# Nanobody substitutions against a tetratricopeptide repeat protein

The target is a tetratricopeptide repeat protein from Actinomycetes.

Target sequence: STLLSRANLASAYASAGRTAEAIPLYERTLTDSERILGPHHPDTLVTRDNLASLRGSDDGVPADGSDQ

Starting nanobody, numbered sequentially along the chain: QVQLVESGGGLVQPGGSLRLSCAASGFTSSEFRRSPVGWFRQAPGQGLEAVAAIFRVPGITYYADSVKGRFTISRDNSKNTLYLQMNSLRAEDTAVYYCAANVRRYNTDITYYDYWGQGTLVTVSS

Backbone model:
Amino acid sequence: STLLSRANLASAYASAGRTAEAIPLYERTLTDSERILGPHHPDTLVTRDNLASLRGSDDGVPADGSDQ
Amino acid sequence: QVQLVESGGGLVQPGGSLRLSCAASGFTSSEFRRSPVGWFRQAPGQGLEAVAAIFRVPGITYYADSVKGRFTISRDNSKNTLYLQMNSLRAEDTAVYYCAANVRRYNTDITYYDYWGQGTLVTVSS
């Protein structure tokens, strides 16, 4: 489907380090996936995790779980 | 070489509990912490079912509807170990349970994992 194809393209861009190209594809994919599959569907969760990880990867804050 | 080894399976009565462990080796210290990890199961004659998963971003966790409230997934990064606490077990939970990890950071769906263990059998029977 178009949803799966867009997710695969976003993943290819992300894996190649092309974050700026991956983010808008994941954003569109997440929006559609939440509407079509639901916010708790496992594929929606994968997309949300990928998008959040890409957005957080350039802020320099350690992701080591400091609970402060 | 990345390896995943499950343990803790066995025979248990309905209503009982088991804790499964999945020991991970061959990961760098940060790879395990950052890798999506999960538990999957396959009952005889059935397809593979995702049971529970932990993702990279804290607070994103998956549980199948059939196990919500009964099973808890957790990860101990100091021991590179993934756990599945299974409470209130039922006959339909009988399956081979596999742990899996995705070192590839950007997968397309929950079932596309890079590394899999050999499985541990859980039998729930009187």
């Amino acid at each position: 489907s178009t949803l799966l194809s867009r997710a695969n393209l976003a993943s290819a861009y992300a894996s190649a380090g092309r974050t700026a190209e991956a983010i808008p594809l994941y954003e569109r994919t997440l929006t559609d996936s939440e509407r079509i599959l639901g916010p708790h569907h496992p594929d929606t969760l994968v997309t949300r995790d990928n998008l959040a990880s890409l957005r957080g990867s350039d802020d320099g804050v350690p992701a080591d779980g400091s609970d402060q | 070489q990345v390896q995943l080894v499950e343990s803790g399976g066995g025979l248990v009565q309905p209503g009982g509990s088991l804790r499964l462990s999945c020991a991970a080796s061959g990961f760098t210290s940060s790879e395990f912490r950052r890798s999506p990890v999960g538990w999957f199961r396959q009952a005889p004659g059935q397809g593979l079912e995702a049971v529970a998963a932990i993702f990279r971003v804290p607070g994103i966790t998956y549980y199948a509807d059939s196990v919500k409230g009964r099973f808890t997934i957790s990860r101990d990064n100091s021991k590179n170990t993934l756990y599945l606490q299974m409470n209130s077990l039922r006959a339909e939970d009988t399956a081979v349970y596999y742990c899996a990890a995705n070192v590839r950071r950007y997968n397309t769906d929950i079932t596309y994992y890079d590394y899999w263990g050999q499985g541990t059998l859980v039998t729930v029977s009187s």

All structures and binding outcomes here are computed predictions, with no measurements behind them.

## CDR2 and the target helix around Asp49

Q: Trial 1 makes R56P. The binder's Arg56 lies against target Asp49 and Ser53, forms a salt bridge and a backbone hydrogen bond with Asp49, and hydrogen-bonds to Asn50. What does proline do here?

A: Computed binding goes down sharply, and the starting design remains the current lead. The variant has no reliable predicted pose. Proline offers neither a charge nor a hydrogen-bond donor, so the starting pose probably depends on arginine's polar contacts.

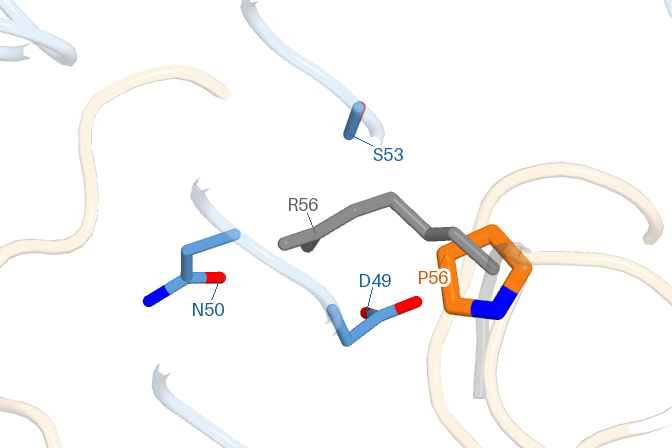
R56P is overlaid on the starting pose, with the old side chain gray, the new one orange, and target Asp49, Asn50 and Ser53 blue. Throughout, dashed lines are the polar contacts of just the one model drawn; the text goes by what most predictions agree on, which may be fewer bonds.

Q: Trial 2 combines R56P with V57S and N107E. Beside Arg56, binder Val57 touches target Asp49, Ala52 and Ser53, with a backbone hydrogen bond to Asp49. Binder Asn107 has a backbone hydrogen bond to target Asn50. How does the combination fare?

A: It sends computed binding far down, and its placement is uncertain. R56P alone could account for that, so little can be concluded about the other substitutions.

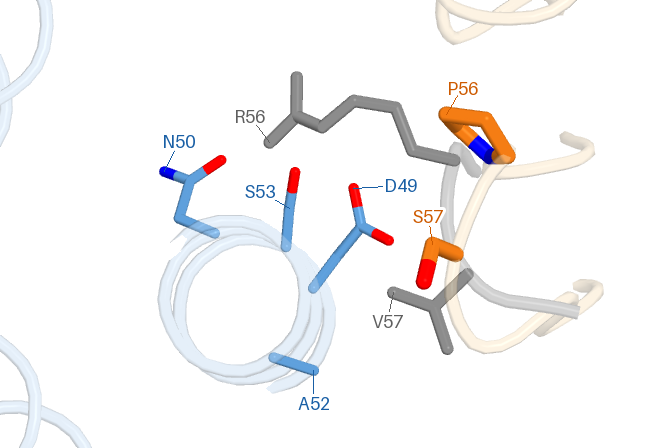
R56P and V57S are overlaid on the starting pose beside target Asp49, Asn50, Ala52 and Ser53.

Q: The binder's Tyr62 rests on target Pro42 and Leu45. What follows from Y62T in trial 3?

A: Computed binding goes down steeply, with no dependable pose. An aromatic ring offers a broad face to proline and leucine, and threonine is probably too short to cover that nonpolar patch.

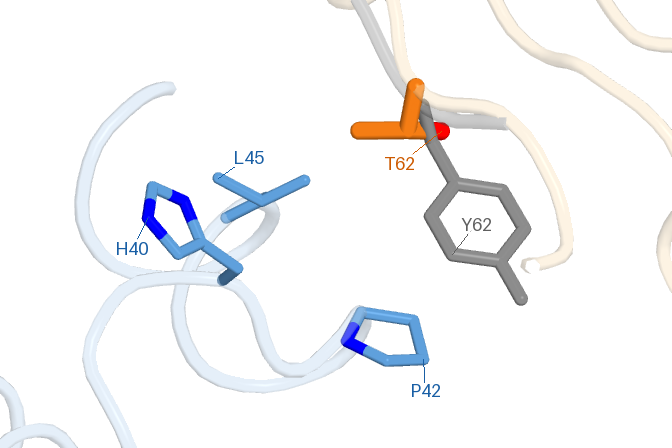
Y62T is shown on the starting pose with target His40, Pro42 and Leu45.

Q: Trial 4 makes F55M, where the binder's Phe55 sits against target Leu45, Val46 and Asp49. How does methionine compare?

A: Computed binding goes down, and the new contacts cannot be assigned with confidence. Methionine is hydrophobic but flexible, and likely fits this helix surface less well than a rigid, flat ring.

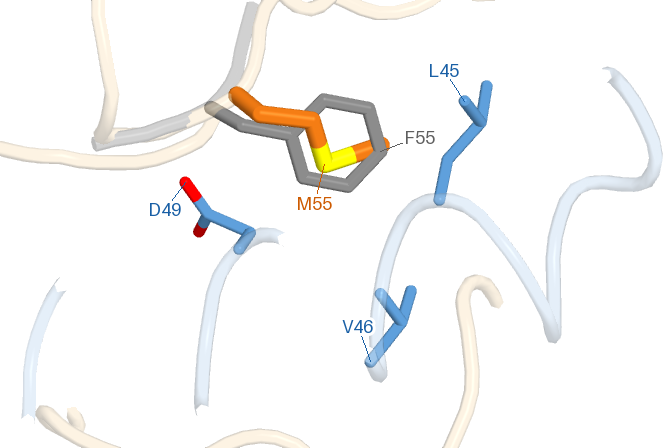
F55M appears beside target Leu45, Val46 and Asp49.

Q: Trial 5 makes R56Y, replacing the binder arginine that contacts target Asp49, Asn50 and Ser53. What is the effect?

A: Computed binding goes down a long way, and no clear pose emerges. Tyrosine is large and can hydrogen-bond, but it cannot form the salt bridge to target Asp49, which may matter in the starting arrangement.

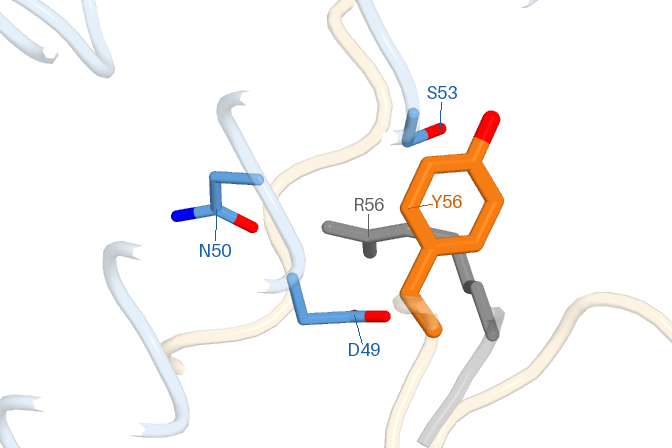
R56Y is laid onto the starting pose near target Asp49, Asn50 and Ser53.

Q: Trial 7's predecessor at the same helix, trial 6, makes F55V, exchanging the binder ring that covers target Leu45, Val46 and Asp49 for a branched side chain. Which way does the prediction move?

A: Computed binding goes far down, further than with methionine, leaving the pose unresolved. The order of phenylalanine, methionine and valine suggests that this position needs size and reach as well as hydrophobicity.

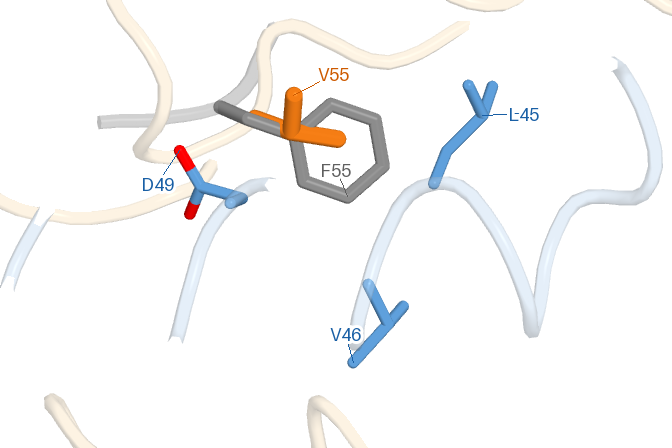
F55V is superimposed on the starting pose with target Leu45, Val46 and Asp49.

## CDR2 and the neighbouring loops

Q: Trial 7 brings together R33K, R56K and Y62E. In the binder, Arg33 of CDR1 has no persistent target contact, Arg56 pairs with target Asp49, and Tyr62 covers target Pro42 and Leu45. What happens?

A: Computed binding goes down heavily, without a trustworthy pose. Lysine preserves the positive charges, whereas glutamate puts a charge where a ring met nonpolar surface. Given trial 3, Y62E is a plausible cause, but it is not isolated here.

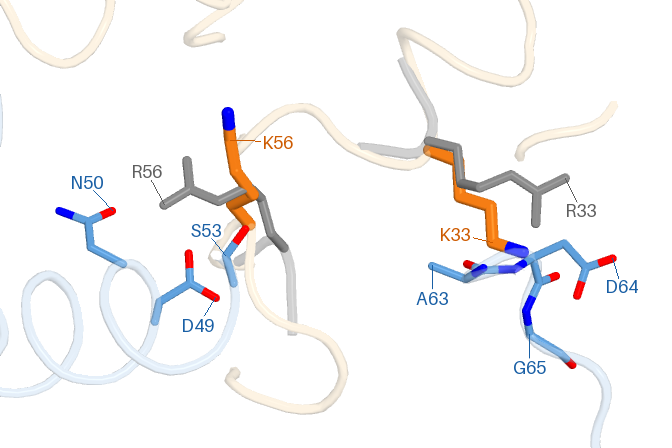
R56K and R33K are overlaid on the starting pose with target Asp49, Asn50, Ser53 and Asp64.

Q: Trial 8 makes R33H, I60E and N107L. Binder Arg33 has no regular partner, Ile60 lies against target Leu45, Arg48 and Asp49, and binder Asn107 has its backbone bond to target Asn50. What is the result?

A: Computed binding goes down, and the binder's position is uncertain. Glutamate could in principle pair with target Arg48, but it may sacrifice nonpolar packing and repel Asp49. The other substitutions may also contribute.

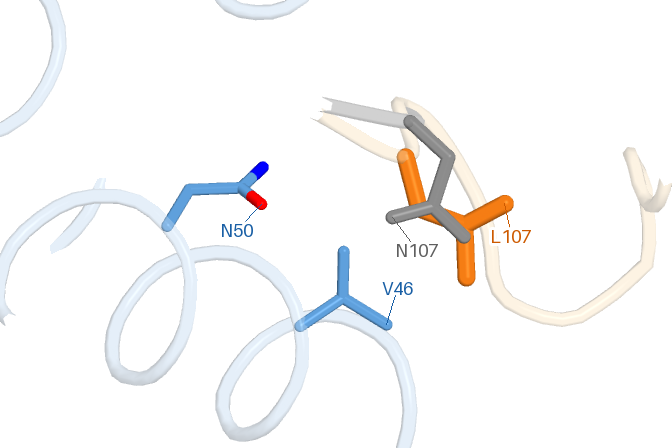
N107L is shown near target Val46 and Asn50.

Q: The binder's Thr61 only grazes target Leu45. What does T61L do in trial 9?

A: It drives computed binding far down, with no reliable pose. So slight a contact does not explain this, though an effect on the placement of binder Ile60 and Tyr62 is possible.

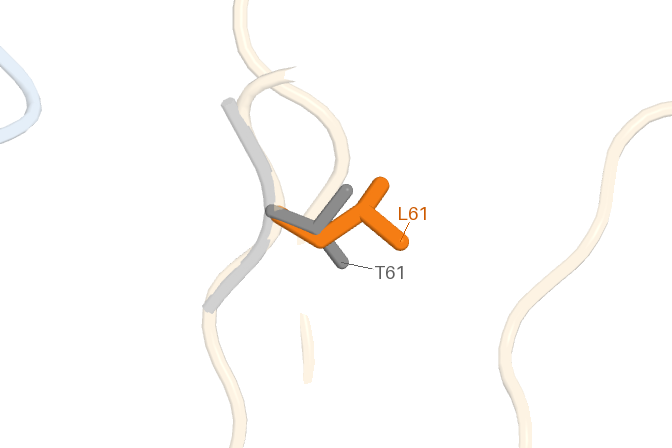
T61L is overlaid on the starting pose, with no target residue near enough to draw.

Q: Trial 10 combines I60V, T108H and D109I. Binder Ile60 contacts target Leu45, Arg48 and Asp49. In CDR3, Thr108 touches and hydrogen-bonds to target Asn8, while Asp109 sits near the similarly charged target Asp43. What is the net effect?

A: Computed binding goes down, and the new contacts are unclear. Removing the acid should ease repulsion, but any benefit may be outweighed by the shorter valine or the bulkier histidine. Their effects cannot be separated.

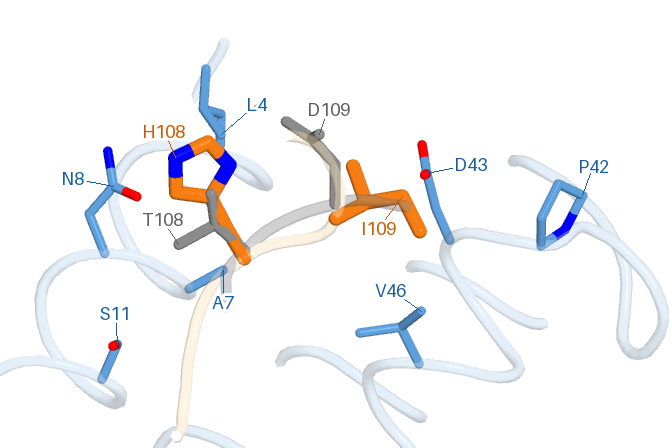
T108H and D109I appear with target residues including Ala7, Asn8, Asp43 and Val46.

Q: Trial 11 makes R33K, F55R and R105N. Of these binder residues, only Phe55 consistently meets the target, at Leu45, Val46 and Asp49. How does this variant compare?

A: Down goes computed binding, by a wide margin, and no pose is well defined. Although arginine might reach target Asp49, its charge seems ill suited to Leu45 and Val46. That reading fits the other Phe55 replacements, without proving F55R responsible.

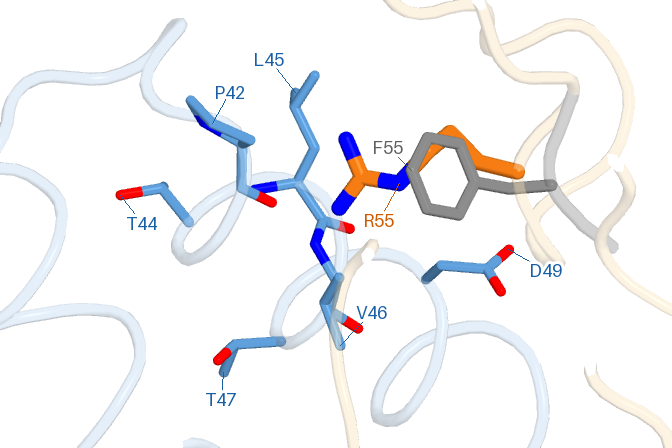
F55R is laid onto the starting pose among target residues including Leu45, Val46 and Asp49.

## CDR3 and the surface around target Val46

Q: Trial 12 makes N107E, I110F and T111Y. Binder Asn107 has a backbone bond to target Asn50, binder Ile110 rests on target Pro42 and Val46, and binder Thr111 makes no lasting contact. What happens?

A: Computed binding goes up greatly, and this variant becomes the current lead, with all three substitutions carried forward. Glu107 keeps the backbone bond, Phe110 covers the same target residues, and Tyr111 still has no steady partner.

The pose also shifts. Binder Arg105 gains a hydrogen bond to target Ser53, and binder Thr108 now meets target Ala7. Binder Arg56 loses its hydrogen bond to target Asn50, and binder Asp109 is no longer close to target Asp43. Fuller nonpolar packing and less repulsion could both help, but no single substitution can take the credit.

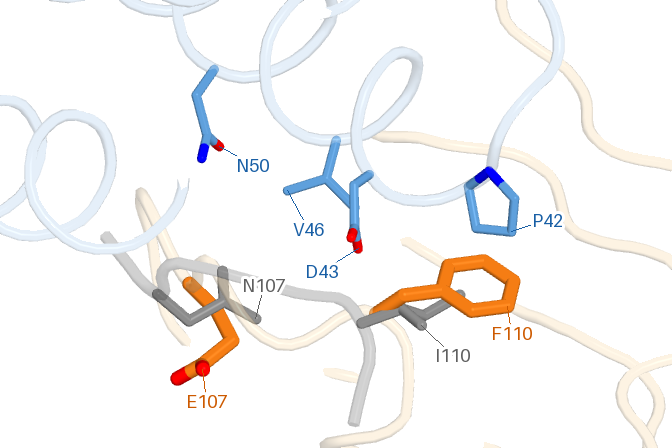
I110F and N107E are shown with target Pro42, Asp43, Val46 and Asn50.

Q: Trial 13 makes P36R in CDR1, where the binder's Pro36 has no stable target contact. What is the effect?

A: Computed binding goes up, so Arg36 joins the current lead. It only brushes target Val46, which hardly explains the gain. Replacing proline may let the loop settle differently.

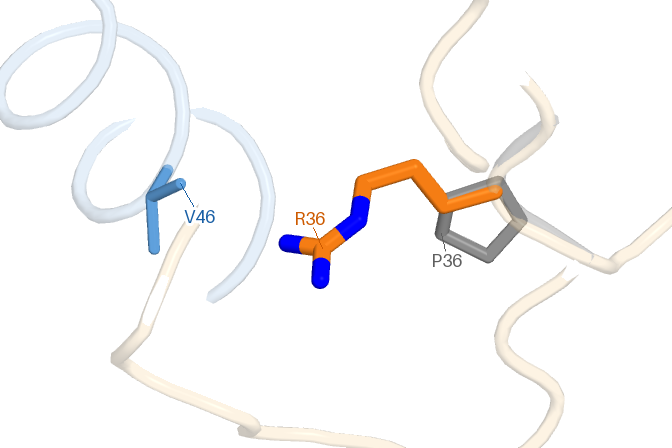
P36R appears beside target Val46.

Q: The binder's Tyr106 lies across target Ser11, Ala14, Asn50 and Leu54, with a backbone hydrogen bond to Ser11. How does Y106H fare in trial 14?

A: Computed binding goes down sharply, and tyrosine stays. His106 keeps the backbone bond and still touches target Ser11, Ala14 and Leu54, but no longer Asn50. The smaller, more polar ring probably fills the space between the target helices less well.

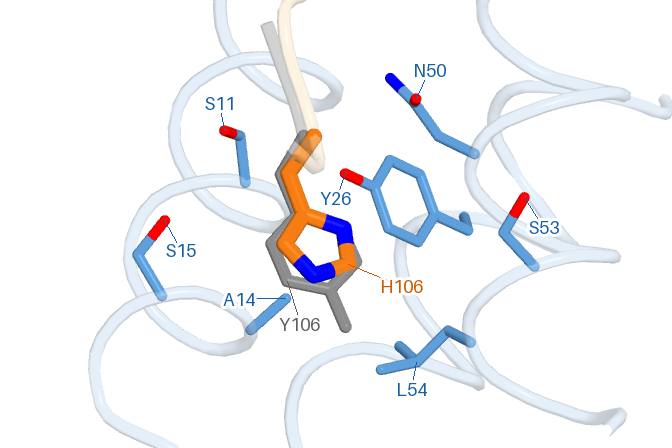
Y106H is shown among target residues including Ser11, Ala14, Asn50 and Leu54.

## The CDR2 tip and adjoining strand

Q: Trial 15 makes V57S alone. In the current lead, Val57 has a backbone hydrogen bond to target Asp49 and touches target Asp49, Ala52, Ser53, Ser57 and Asp58. What does serine change?

A: Computed binding holds about level, and valine is retained. The serine keeps the backbone bond and trades the packing for a further hydrogen bond to target Asp49, while binder Tyr106 gains contact with target Ser15. These changes seem to balance.

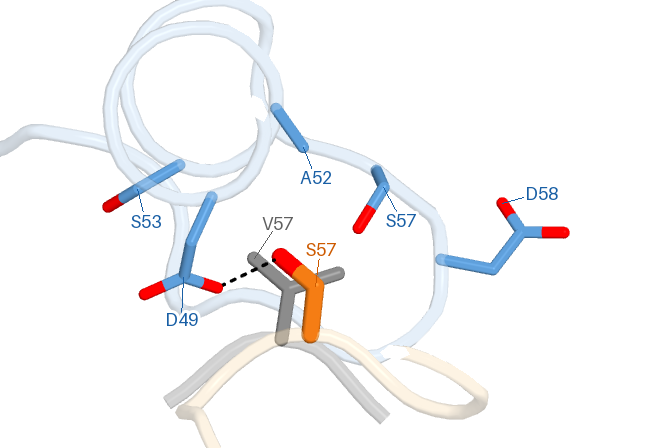
V57S appears with target Asp49, Ala52, Ser53, Ser57 and Asp58.

Q: Trial 16 applies R56P to the current lead, whose Arg56 has a backbone hydrogen bond to target Asp49 and a salt bridge to target Asp58. What is the result?

A: Computed binding goes up, and Pro56 is carried forward. It makes only glancing contact with target Asp49, and binder Val57 loses its contact with target Ser53, so the contacts do not explain the gain.

The contrast with trial 1 probably reflects context. Arginine no longer has its salt bridge to target Asp49 or its hydrogen bond to Asn50, so removing it may cost less, while proline may stiffen the loop in a useful shape.

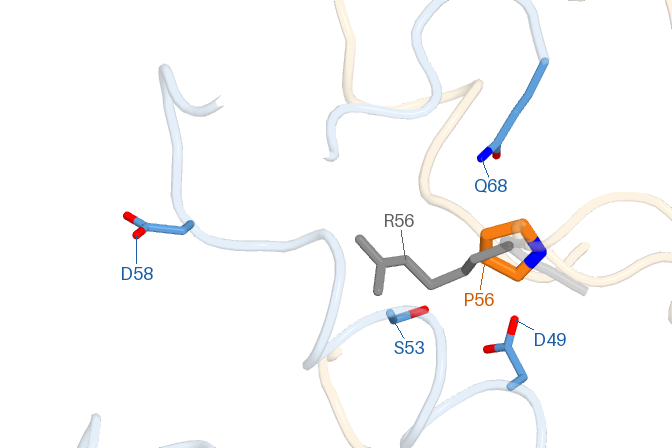
R56P is shown with target Asp49, Ser53, Asp58 and Gln68.

Q: Trial 17 makes T61S, where binder Thr61 lightly touches target Leu45. How does serine compare?

A: Computed binding is essentially unchanged, and the current lead keeps threonine. Ser61 makes the same faint contact. Taken with T61L, this suggests that a small polar side chain suits the position.

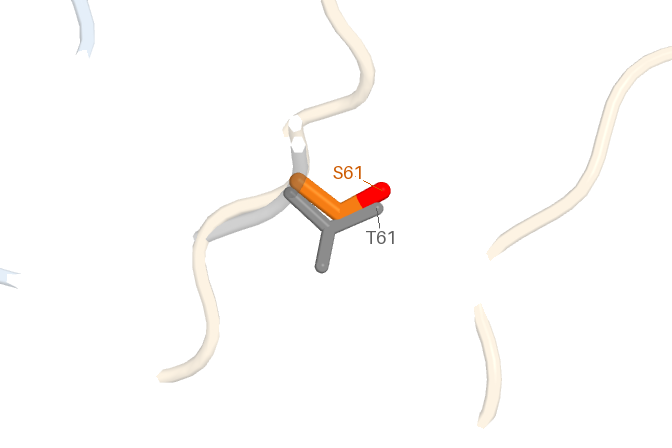
T61S is shown with no target residue close enough to draw.

## CDR3 at target Pro42 and Val46

Q: Trial 18 makes F110E, where the binder's Phe110 lies on target Pro42 and Val46. What follows?

A: Computed binding goes down steeply, and phenylalanine stays. The variant has no dependable pose. Both isoleucine and phenylalanine can cover this nonpolar patch, whereas a carboxylate is probably costly to bury there.

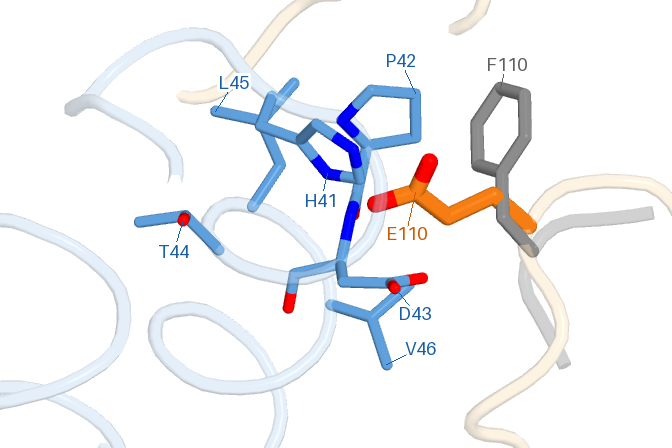
F110E is overlaid on the current lead's pose with target residues including Pro42, Asp43 and Val46.

## What the target wants from a binder

The best design comes from trial 16 and carries P36R, R56P, N107E, I110F and T111Y. Its computed binding is far above that of the start, and its interface is confidently predicted.

Final sequence: QVQLVESGGGLVQPGGSLRLSCAASGFTSSEFRRSRVGWFRQAPGQGLEAVAAIFPVPGITYYADSVKGRFTISRDNSKNTLYLQMNSLRAEDTAVYYCAANVRRYETDFYYYDYWGQGTLVTVSS

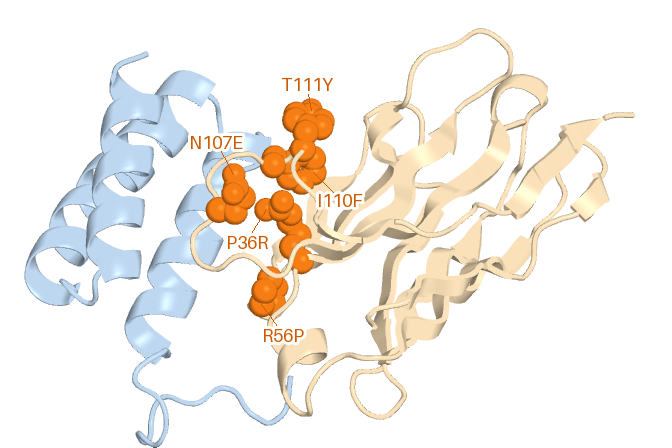
The whole final complex shows the target in pale blue and the binder in pale orange, with side chains that differ from the start as orange spheres.

The predictions favor substantial nonpolar cover for target Pro42, Leu45 and Val46, supplied by binder Phe55, Ile60, Tyr62 and Phe110. They also favor the large ring of binder Tyr106 spanning target Ser11, Ala14, Asn50 and Leu54, with a hydrogen bond to target Ser57 in the final model. Binder Val57 and Glu107 make backbone hydrogen bonds to target Asp49 and Asn50 respectively, and binder Thr108 hydrogen-bonds to target Asn8.

Elsewhere in the binder, the predictions accept valine or serine at 57 and threonine or serine at 61, and prefer arginine to proline at 36. Proline at 56 is favored in the design with altered CDR1 and CDR3, but disfavored where arginine still forms a salt bridge with target Asp49. They argue against smaller or charged replacements at binder positions 55 and 62, leucine at 61, histidine at 106 and an acid at 110.